# Substitutions in a minibinder against a VRR-NUC domain-containing protein

Target, a VRR-NUC domain-containing protein: MRTEKDIENYLKKKTKGLCLKFTSPGTIGVPDRIVVMNTGTFFVEVKAPGKKPRPSQVAMHKKIKEAGQHVWVVDSYESVDMALKEMENWV

Starting binder: SKEEITKELAKKLSNAKDPAEVVKLIKETSNKHGLVPLIIGIPSLMKIYLQIMEAGPEEKEKLKKKLEDEIRRILQ

In silico complex, binder last:
């Protein structure tokens, strides 16, 4: 029953800060959202329930991690809640 | 040149009105010059931008220099 849009809307609703849509037609595989809060700025990839990032997204996630940043993949209300809690306590 | 891009972007980010404009400016610069590292660097650049927006005049100048240096590092 839940869609990718439902998960995205839940992320936007529960974010204690800014949840900016990120679109970059010239850069393949970039995460859907940039979350800005008082603890930092985070990349978030939103997927429909049970879906995984595409190969181009996985490749981009690796580049982001190699640069010392973190990418969160969320596909359920629970994973959104867990991701946001970790972001809120980020050091 | 990368140095010209660095100085221009630093000036633009220092004058950005809000975080959404920061993301827009970085995206535009990255797309124009094919500089994917700028996209990946958004979290570190945003951190410095937000510090600039909360700082007093003296600290603001130090932070603007830090912002420029971080862009330069990202583009190396």
């Amino acid at each position: 029953m839940r869609t990718e849009k439902d998960i995205e809307n839940y992320l936007k609703k529960k974010t204690k800060g800014l949840c900016l849509k990120f679109t970059s037609p010239g850069t393949i595989g970039v995460p859907d959202r940039i979350v800005v809060m008082n603890t930092g700025t985070f990349f978030v990839e939103v997927k429909a329930p049970g879906k995984k990032p595409r190969p181009s997204q996985v490749a981009m996630h690796k580049k982001i991690k190699e640069a010392g940043q973190h990418v969160w993949v969320v596909d359920s209300y629970e994973s959104v809640d867990m991701a946001l809690k970790e972001m809120e306590n980020w050091v | 040149s990368k140095e010209e891009i660095t100085k221009e972007l630093a000036k633009k980010l220092s004058n950005a009105k809000d975080p959404a404009e920061v993301v827009k400016l970085i995206k535009e610069t990255s797309n124009k010059h094919g500089l994917v590292p700028l996209i990946i660097g958004i979290p570190s650049l945003m951190k410095i931008y937000l510090q600039i927006m909360e700082a007093g005049p003296e600290e603001k100048e130090k932070l603007k220099k830090k912002l420029e240096d971080e862009i330069r590092r990202i583009l190396q």

Every structure and every effect on binding described here was computed rather than measured.

## Design 1: N31D and S44Q

Per the model, binding after N31D and S44Q moved sharply upward relative to the starting binder. On helix 2, N31 had only grazed the target's loop at S24, G26 and T27, whereas D31 hydrogen-bonded to S24, as a carboxylate readily does with a hydroxyl. On helix 3, S44 had no steady partner, but the longer Q44 hydrogen-bonded to target Q69. Either could have helped, and both were carried forward in the new parent.

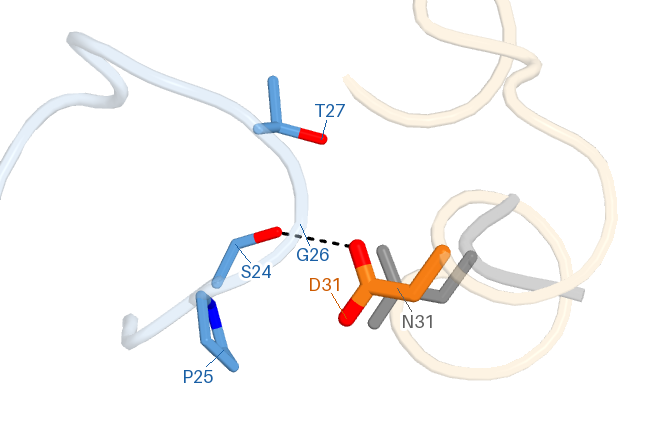
N31D beside target S24, P25, G26 and T27, with the old side chain gray, the new one orange and the target's residues blue. Only one of the repeated predictions is pictured each time, with dashes for its possible hydrogen bonds; the text follows the consensus of the predictions, so the two can differ.

## Design 2: S30Y and I39M

In the S30Y and I39M variant, the predicted interaction was greatly weakened. S30 on helix 2 had brushed target T27, while Y30 lay against F22 and hydrogen-bonded to S24 and T27. On helix 3, M39 kept isoleucine's contact with target F22 but traded V30 for F43 and M60. Binder V36 also lost target T27. The tyrosine may have crowded the loop despite its added contacts.

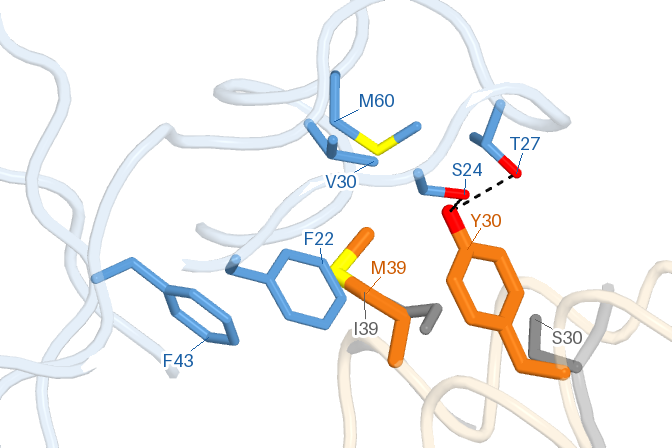
I39M and S30Y among target F22, S24, T27, V30, F43 and M60.

## Design 3: K27M and P43G

Together, K27M and P43G were a large predicted loss for binding. On helix 2, M27 retained lysine's contacts with target F22 and T23 but dropped S24. P43 on helix 3 had nestled against target T41, F43 and Q69, whereas glycine only skimmed T41 and Q69. Removing the proline ring probably left a gap over the target's strands.

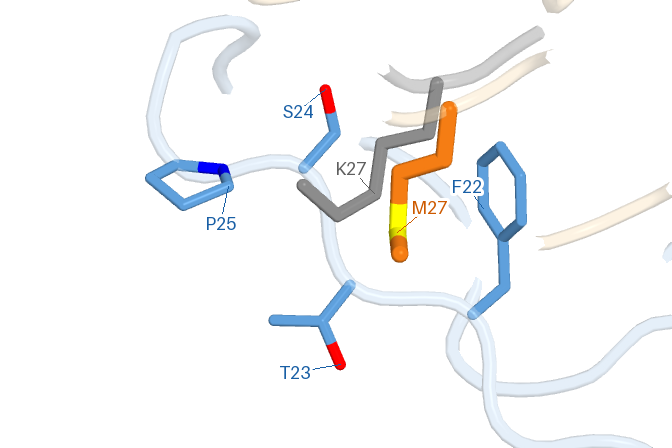
K27M next to target F22, T23, S24 and P25.

## Design 4: K27A and Q44S

With K27A and Q44S, the binder was predicted to hold the target more firmly. A27 scarcely reached target F22, T23 and S24, where lysine had rested, and restoring S44 removed the hydrogen bond to target Q69. However, binder D31 now pressed against target S24 and hydrogen-bonded to the backbone of G26. The small alanine may have let the loop settle closer, and the Q44 bond appeared dispensable. This became the parent, differing from the start by K27A and N31D.

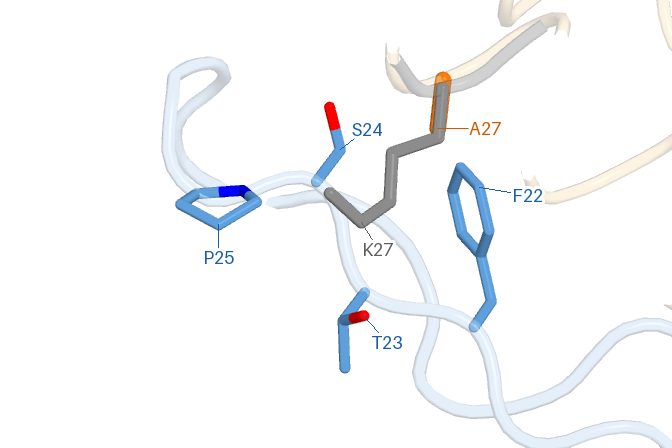
K27A alongside target F22, T23, S24 and P25.

## Design 5: I39V and M46R

Following I39V and M46R, the target was expected to be bound far worse than by the parent. On helix 3, I39 had contacted target F22, T27 and V30, and M46 had covered the target's strand residues V36 and T41. The variant could not be placed reliably, so its contacts are unknown. Plausibly, valine filled less space and arginine brought charge to a largely nonpolar patch.

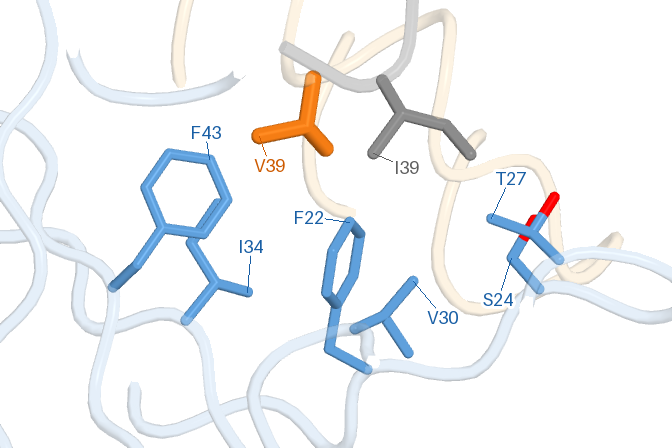
I39V with target F22, S24, T27, V30, I34 and F43.

## Design 6: P19M and I40D

The P19M and I40D variant showed much weaker computed binding than the parent. P19 on helix 2 had touched target L18, and I40 on helix 3 had leaned on the target's helix at K63 and I64. No trustworthy arrangement emerged for the new complex. Burying aspartate against target I64 would probably be costly even with a lysine nearby, though P19M may also have contributed.

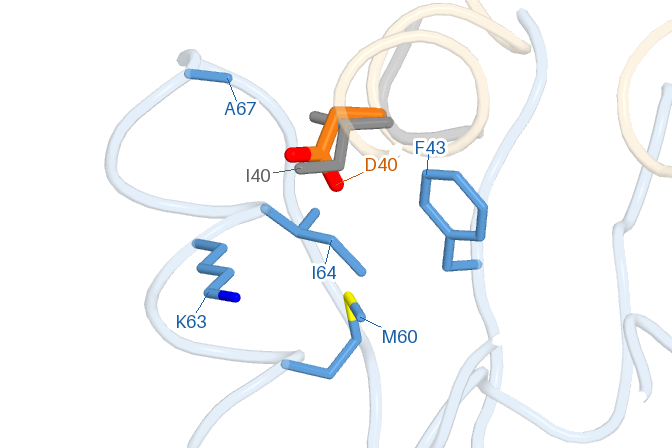
I40D, laid onto the parent's pose, near target F43, M60, K63, I64 and A67.

## Design 7: A27N and I39D

Modelled binding after A27N and I39D fell steeply relative to the parent. N27 reached further than alanine and hydrogen-bonded to the backbone of target S24. D39, though, gave up isoleucine's packing with target F22, T27 and V30 and only brushed F43. Binder D31 also lost its bond to target G26, and binder I40 left K63. Putting a charge in the hydrophobic site at position 39 was a likely cause.

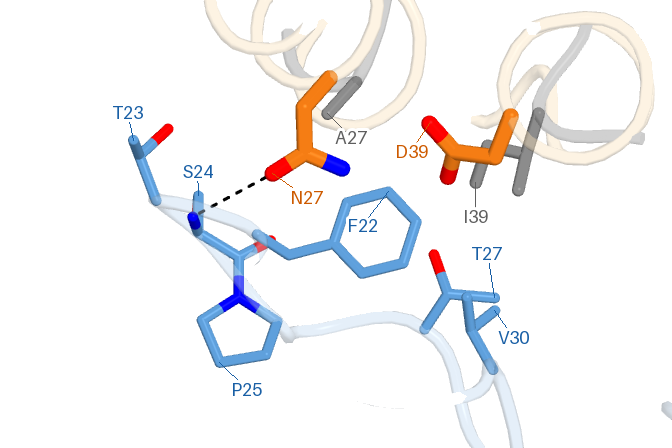
I39D and A27N by target F22, T23, S24, P25, T27 and V30.

## Design 8: I26V and P43G

In the I26V and P43G variant, the computed interaction was severely weakened. Neither isoleucine nor valine at position 26 on helix 2 made a lasting target contact. G43 again lost target F43 and kept only a faint touch on T41 and Q69. That points to the missing proline, although I26V could have affected the binder's own packing.

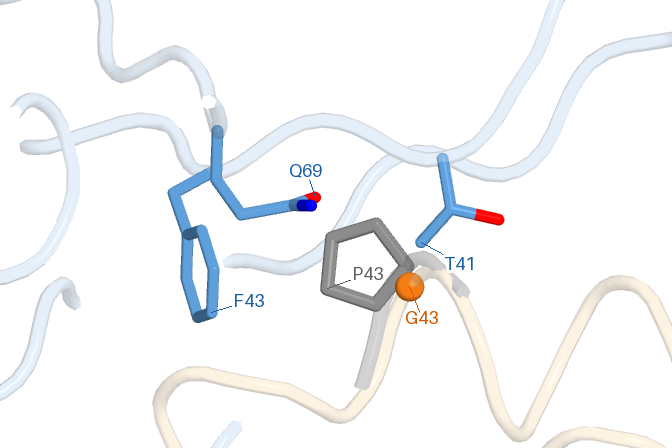
P43G facing target T41, F43 and Q69.

## Design 9: A27H and V36K

A27H with V36K was a major loss for predicted binding. Unlike alanine, H27 sat against target T23 and hydrogen-bonded to its backbone. Binder V36 on helix 3 had spanned target T27 and M60, while K36 kept only T27. Binder V23, D31 and I39 lost packing with target I34, S24 and T27 respectively, suggesting that the larger side chains disturbed the surrounding fit.

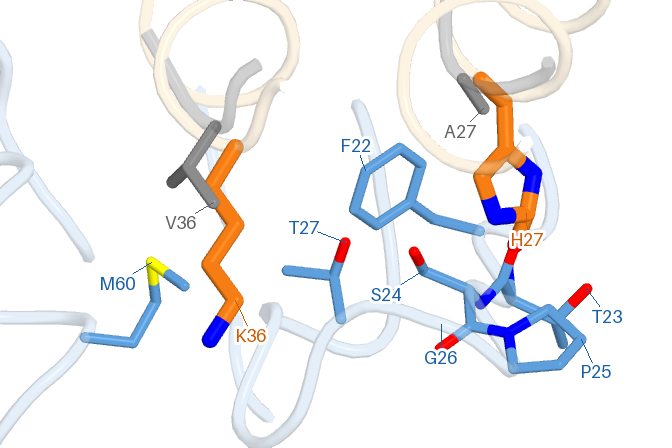
A27H and V36K with the target's F22 to T27 loop and M60.

## Design 10: S30T and I39M

With S30T and I39M, the modelled binder held the target about as firmly, and the parent was retained. T30, like serine, only grazed target T27. M39 kept target F22 and exchanged T27 and V30 for F43 and M60. Target T27 also lost binder V36 but gained a hydrogen bond from D31. Methionine thus seemed tolerable, casting suspicion on the tyrosine in design 2, although that design had a different parent.

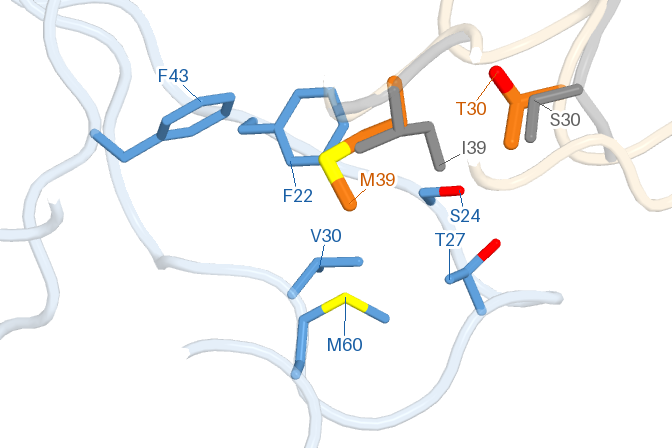
I39M and S30T amid target F22, S24, T27, V30, F43 and M60.

## Design 11: V23L and K24E

Following V23L and K24E, the target was predicted to be bound better than by the parent. On helix 2, L23 kept valine's contacts with target F22 and I34 and extended to L20. Binder A27 now packed against target F22 and S24, and binder I42 reached F43. Neither K24 nor E24 engaged the target steadily, so fuller hydrophobic coverage by leucine is the likelier explanation, though a charge effect remains possible. Both substitutions joined the parent.

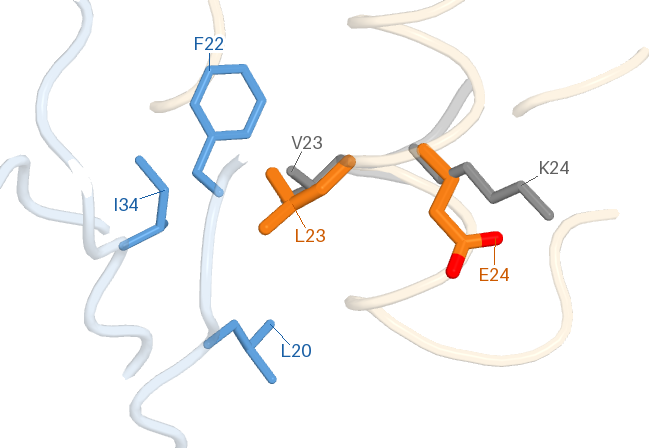
V23L and K24E with target L20, F22 and I34.

## Design 12: M46S and L50R

The M46S and L50R variant was expected to bind much more weakly than the parent. On helix 3, M46 had rested on target V36 and T41, and L50 had just reached that same valine. The new complex was too uncertain to assign contacts. Serine presumably left the patch uncovered, while arginine added charge at its edge.

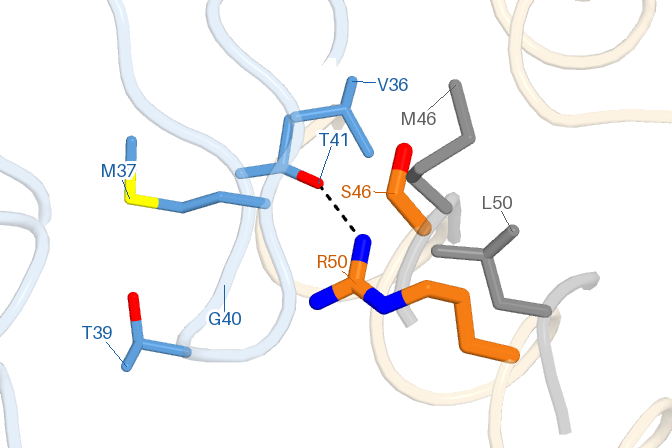
L50R and M46S near target V36, M37, T39, G40 and T41.

## Design 13: I40N and P43I

Per the model, binding after I40N and P43I dropped far below the parent's. I40 had met target K63 and I64, and P43 had fitted against T41, F43 and Q69, but the variant had no dependable placement. Asparagine may have been too polar for its site, or branched isoleucine the wrong shape to replace proline.

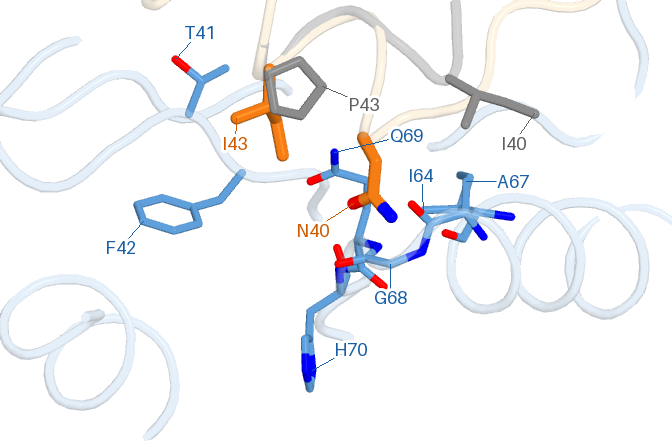
I40N and P43I, laid onto the parent's pose, with target residues including T41, I64, A67 and Q69.

## Design 14: V36E and P43A

In the V36E and P43A variant, the predicted interaction was weakened. E36 kept target M60, lost T27 and formed a salt bridge with K63. A43 held target T41 but not F43 or Q69, and binder A27 slipped off target S24. The decline was milder than in the P43G designs, perhaps because alanine replaced part of the ring, though the accompanying substitutions differed.

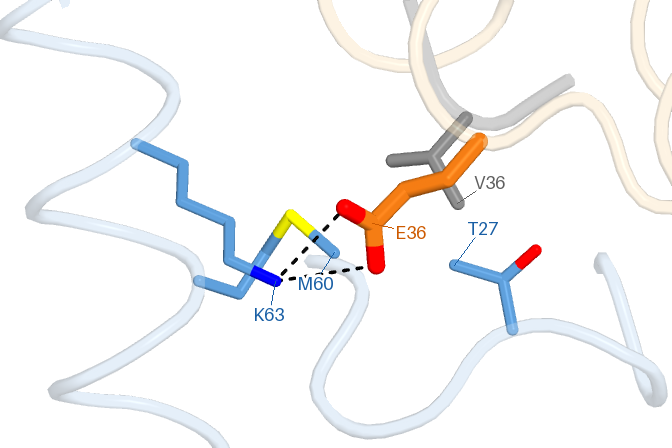
V36E beside target T27, M60 and K63.

## Design 15: D31P and I42L

D31P with I42L was a loss for computed binding. P31 still touched target G26 but could not make aspartate's hydrogen bonds to S24 and the G26 backbone. On helix 3, L42 kept only target I34, where isoleucine had also met F22 and F43. Binder V36 lost target T27 too. Either the missing bonds or the reduced aromatic packing could account for the result.

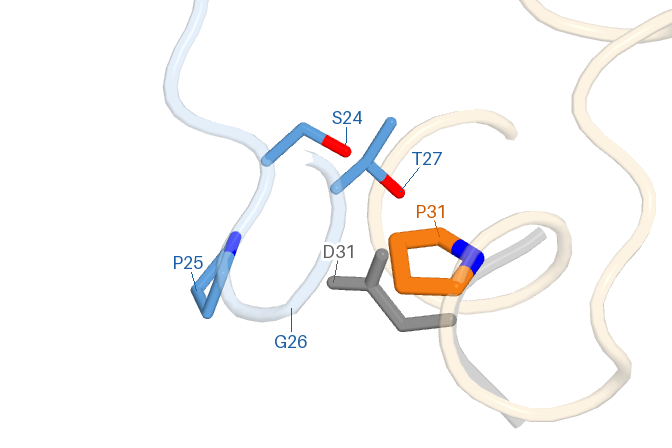
D31P next to target S24, P25, G26 and T27.

## Design 16: P43G and E68K

With P43G and E68K, the binder was predicted to hold the target far less firmly. Position 68 on helix 4 had no stable target contact with either charge. Of proline's packing against target T41, F43 and Q69, glycine preserved only a glancing touch on T41, again making it the likelier cause.

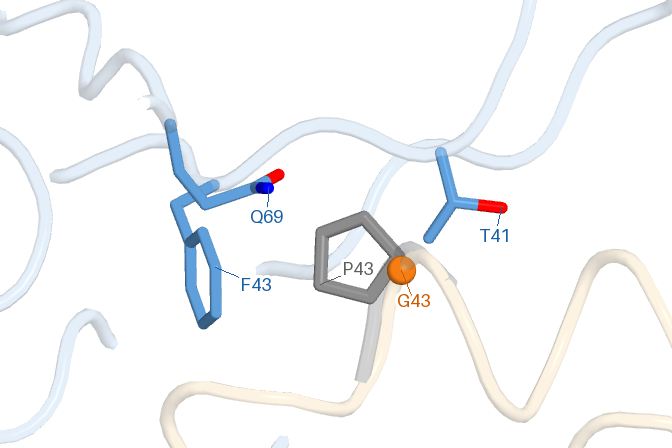
P43G opposite target T41, F43 and Q69.

## Design 17: A20R and P43G

Following A20R and P43G, the target was expected to be bound much worse than by the parent. R20 on helix 2, like alanine, merely skimmed target L20. G43 lost target F43 and hardly met T41 or Q69, while binder V36 lost target M60. P43G was never tested alone, but its poor showing with every partner strongly implicates it.

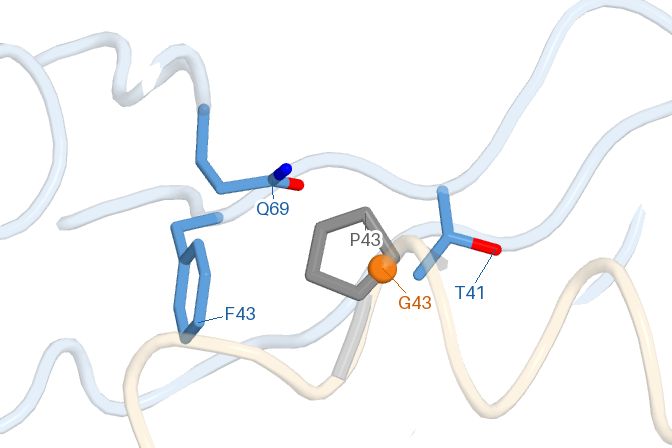
P43G with target T41, F43 and Q69.

## The resulting binder

Design 11 ranked best overall, with far better predicted binding than the start. It carried V23L, K24E, K27A and N31D.

Its sequence: SKEEITKELAKKLSNAKDPAEVLELIAETSDKHGLVPLIIGIPSLMKIYLQIMEAGPEEKEKLKKKLEDEIRRILQ

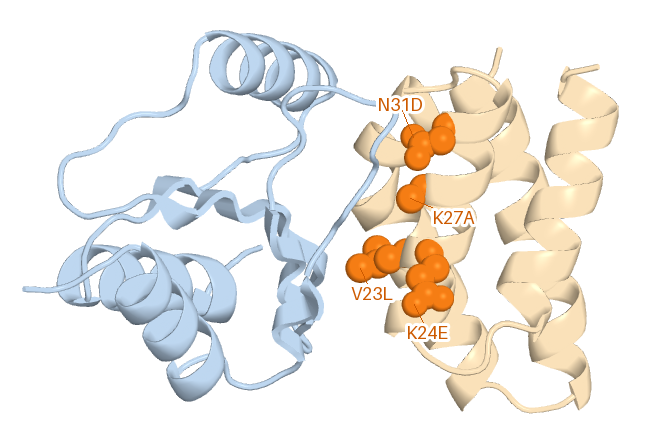
The whole final complex, with the target pale blue, the binder pale orange and side chains that differ from the start as orange spheres.

## What this target wants from a binder

The predictions favor a mostly hydrophobic face on helices 2 and 3, although paired substitutions make each position's preference an inference. Binder L23 and I42 covered the target's patch around F22 and I34, and isoleucine or methionine suited position 39. Binder V36 and I40 met the target's helix, while P43 and M46 covered its strands. Beside the target's F22 to T27 loop, the favored binder residues were alanine at 27, a small side chain at 30 and a hydrogen-bonding aspartate at 31.

The predictions disfavor replacing binder P43, especially with glycine, putting polar or charged residues at 39, 40 or 46, and adding bulk beside the loop. Designs with a charge at 36 also fared worse. A new hydrogen bond or salt bridge was no guarantee of better predicted binding when nearby packing was lost.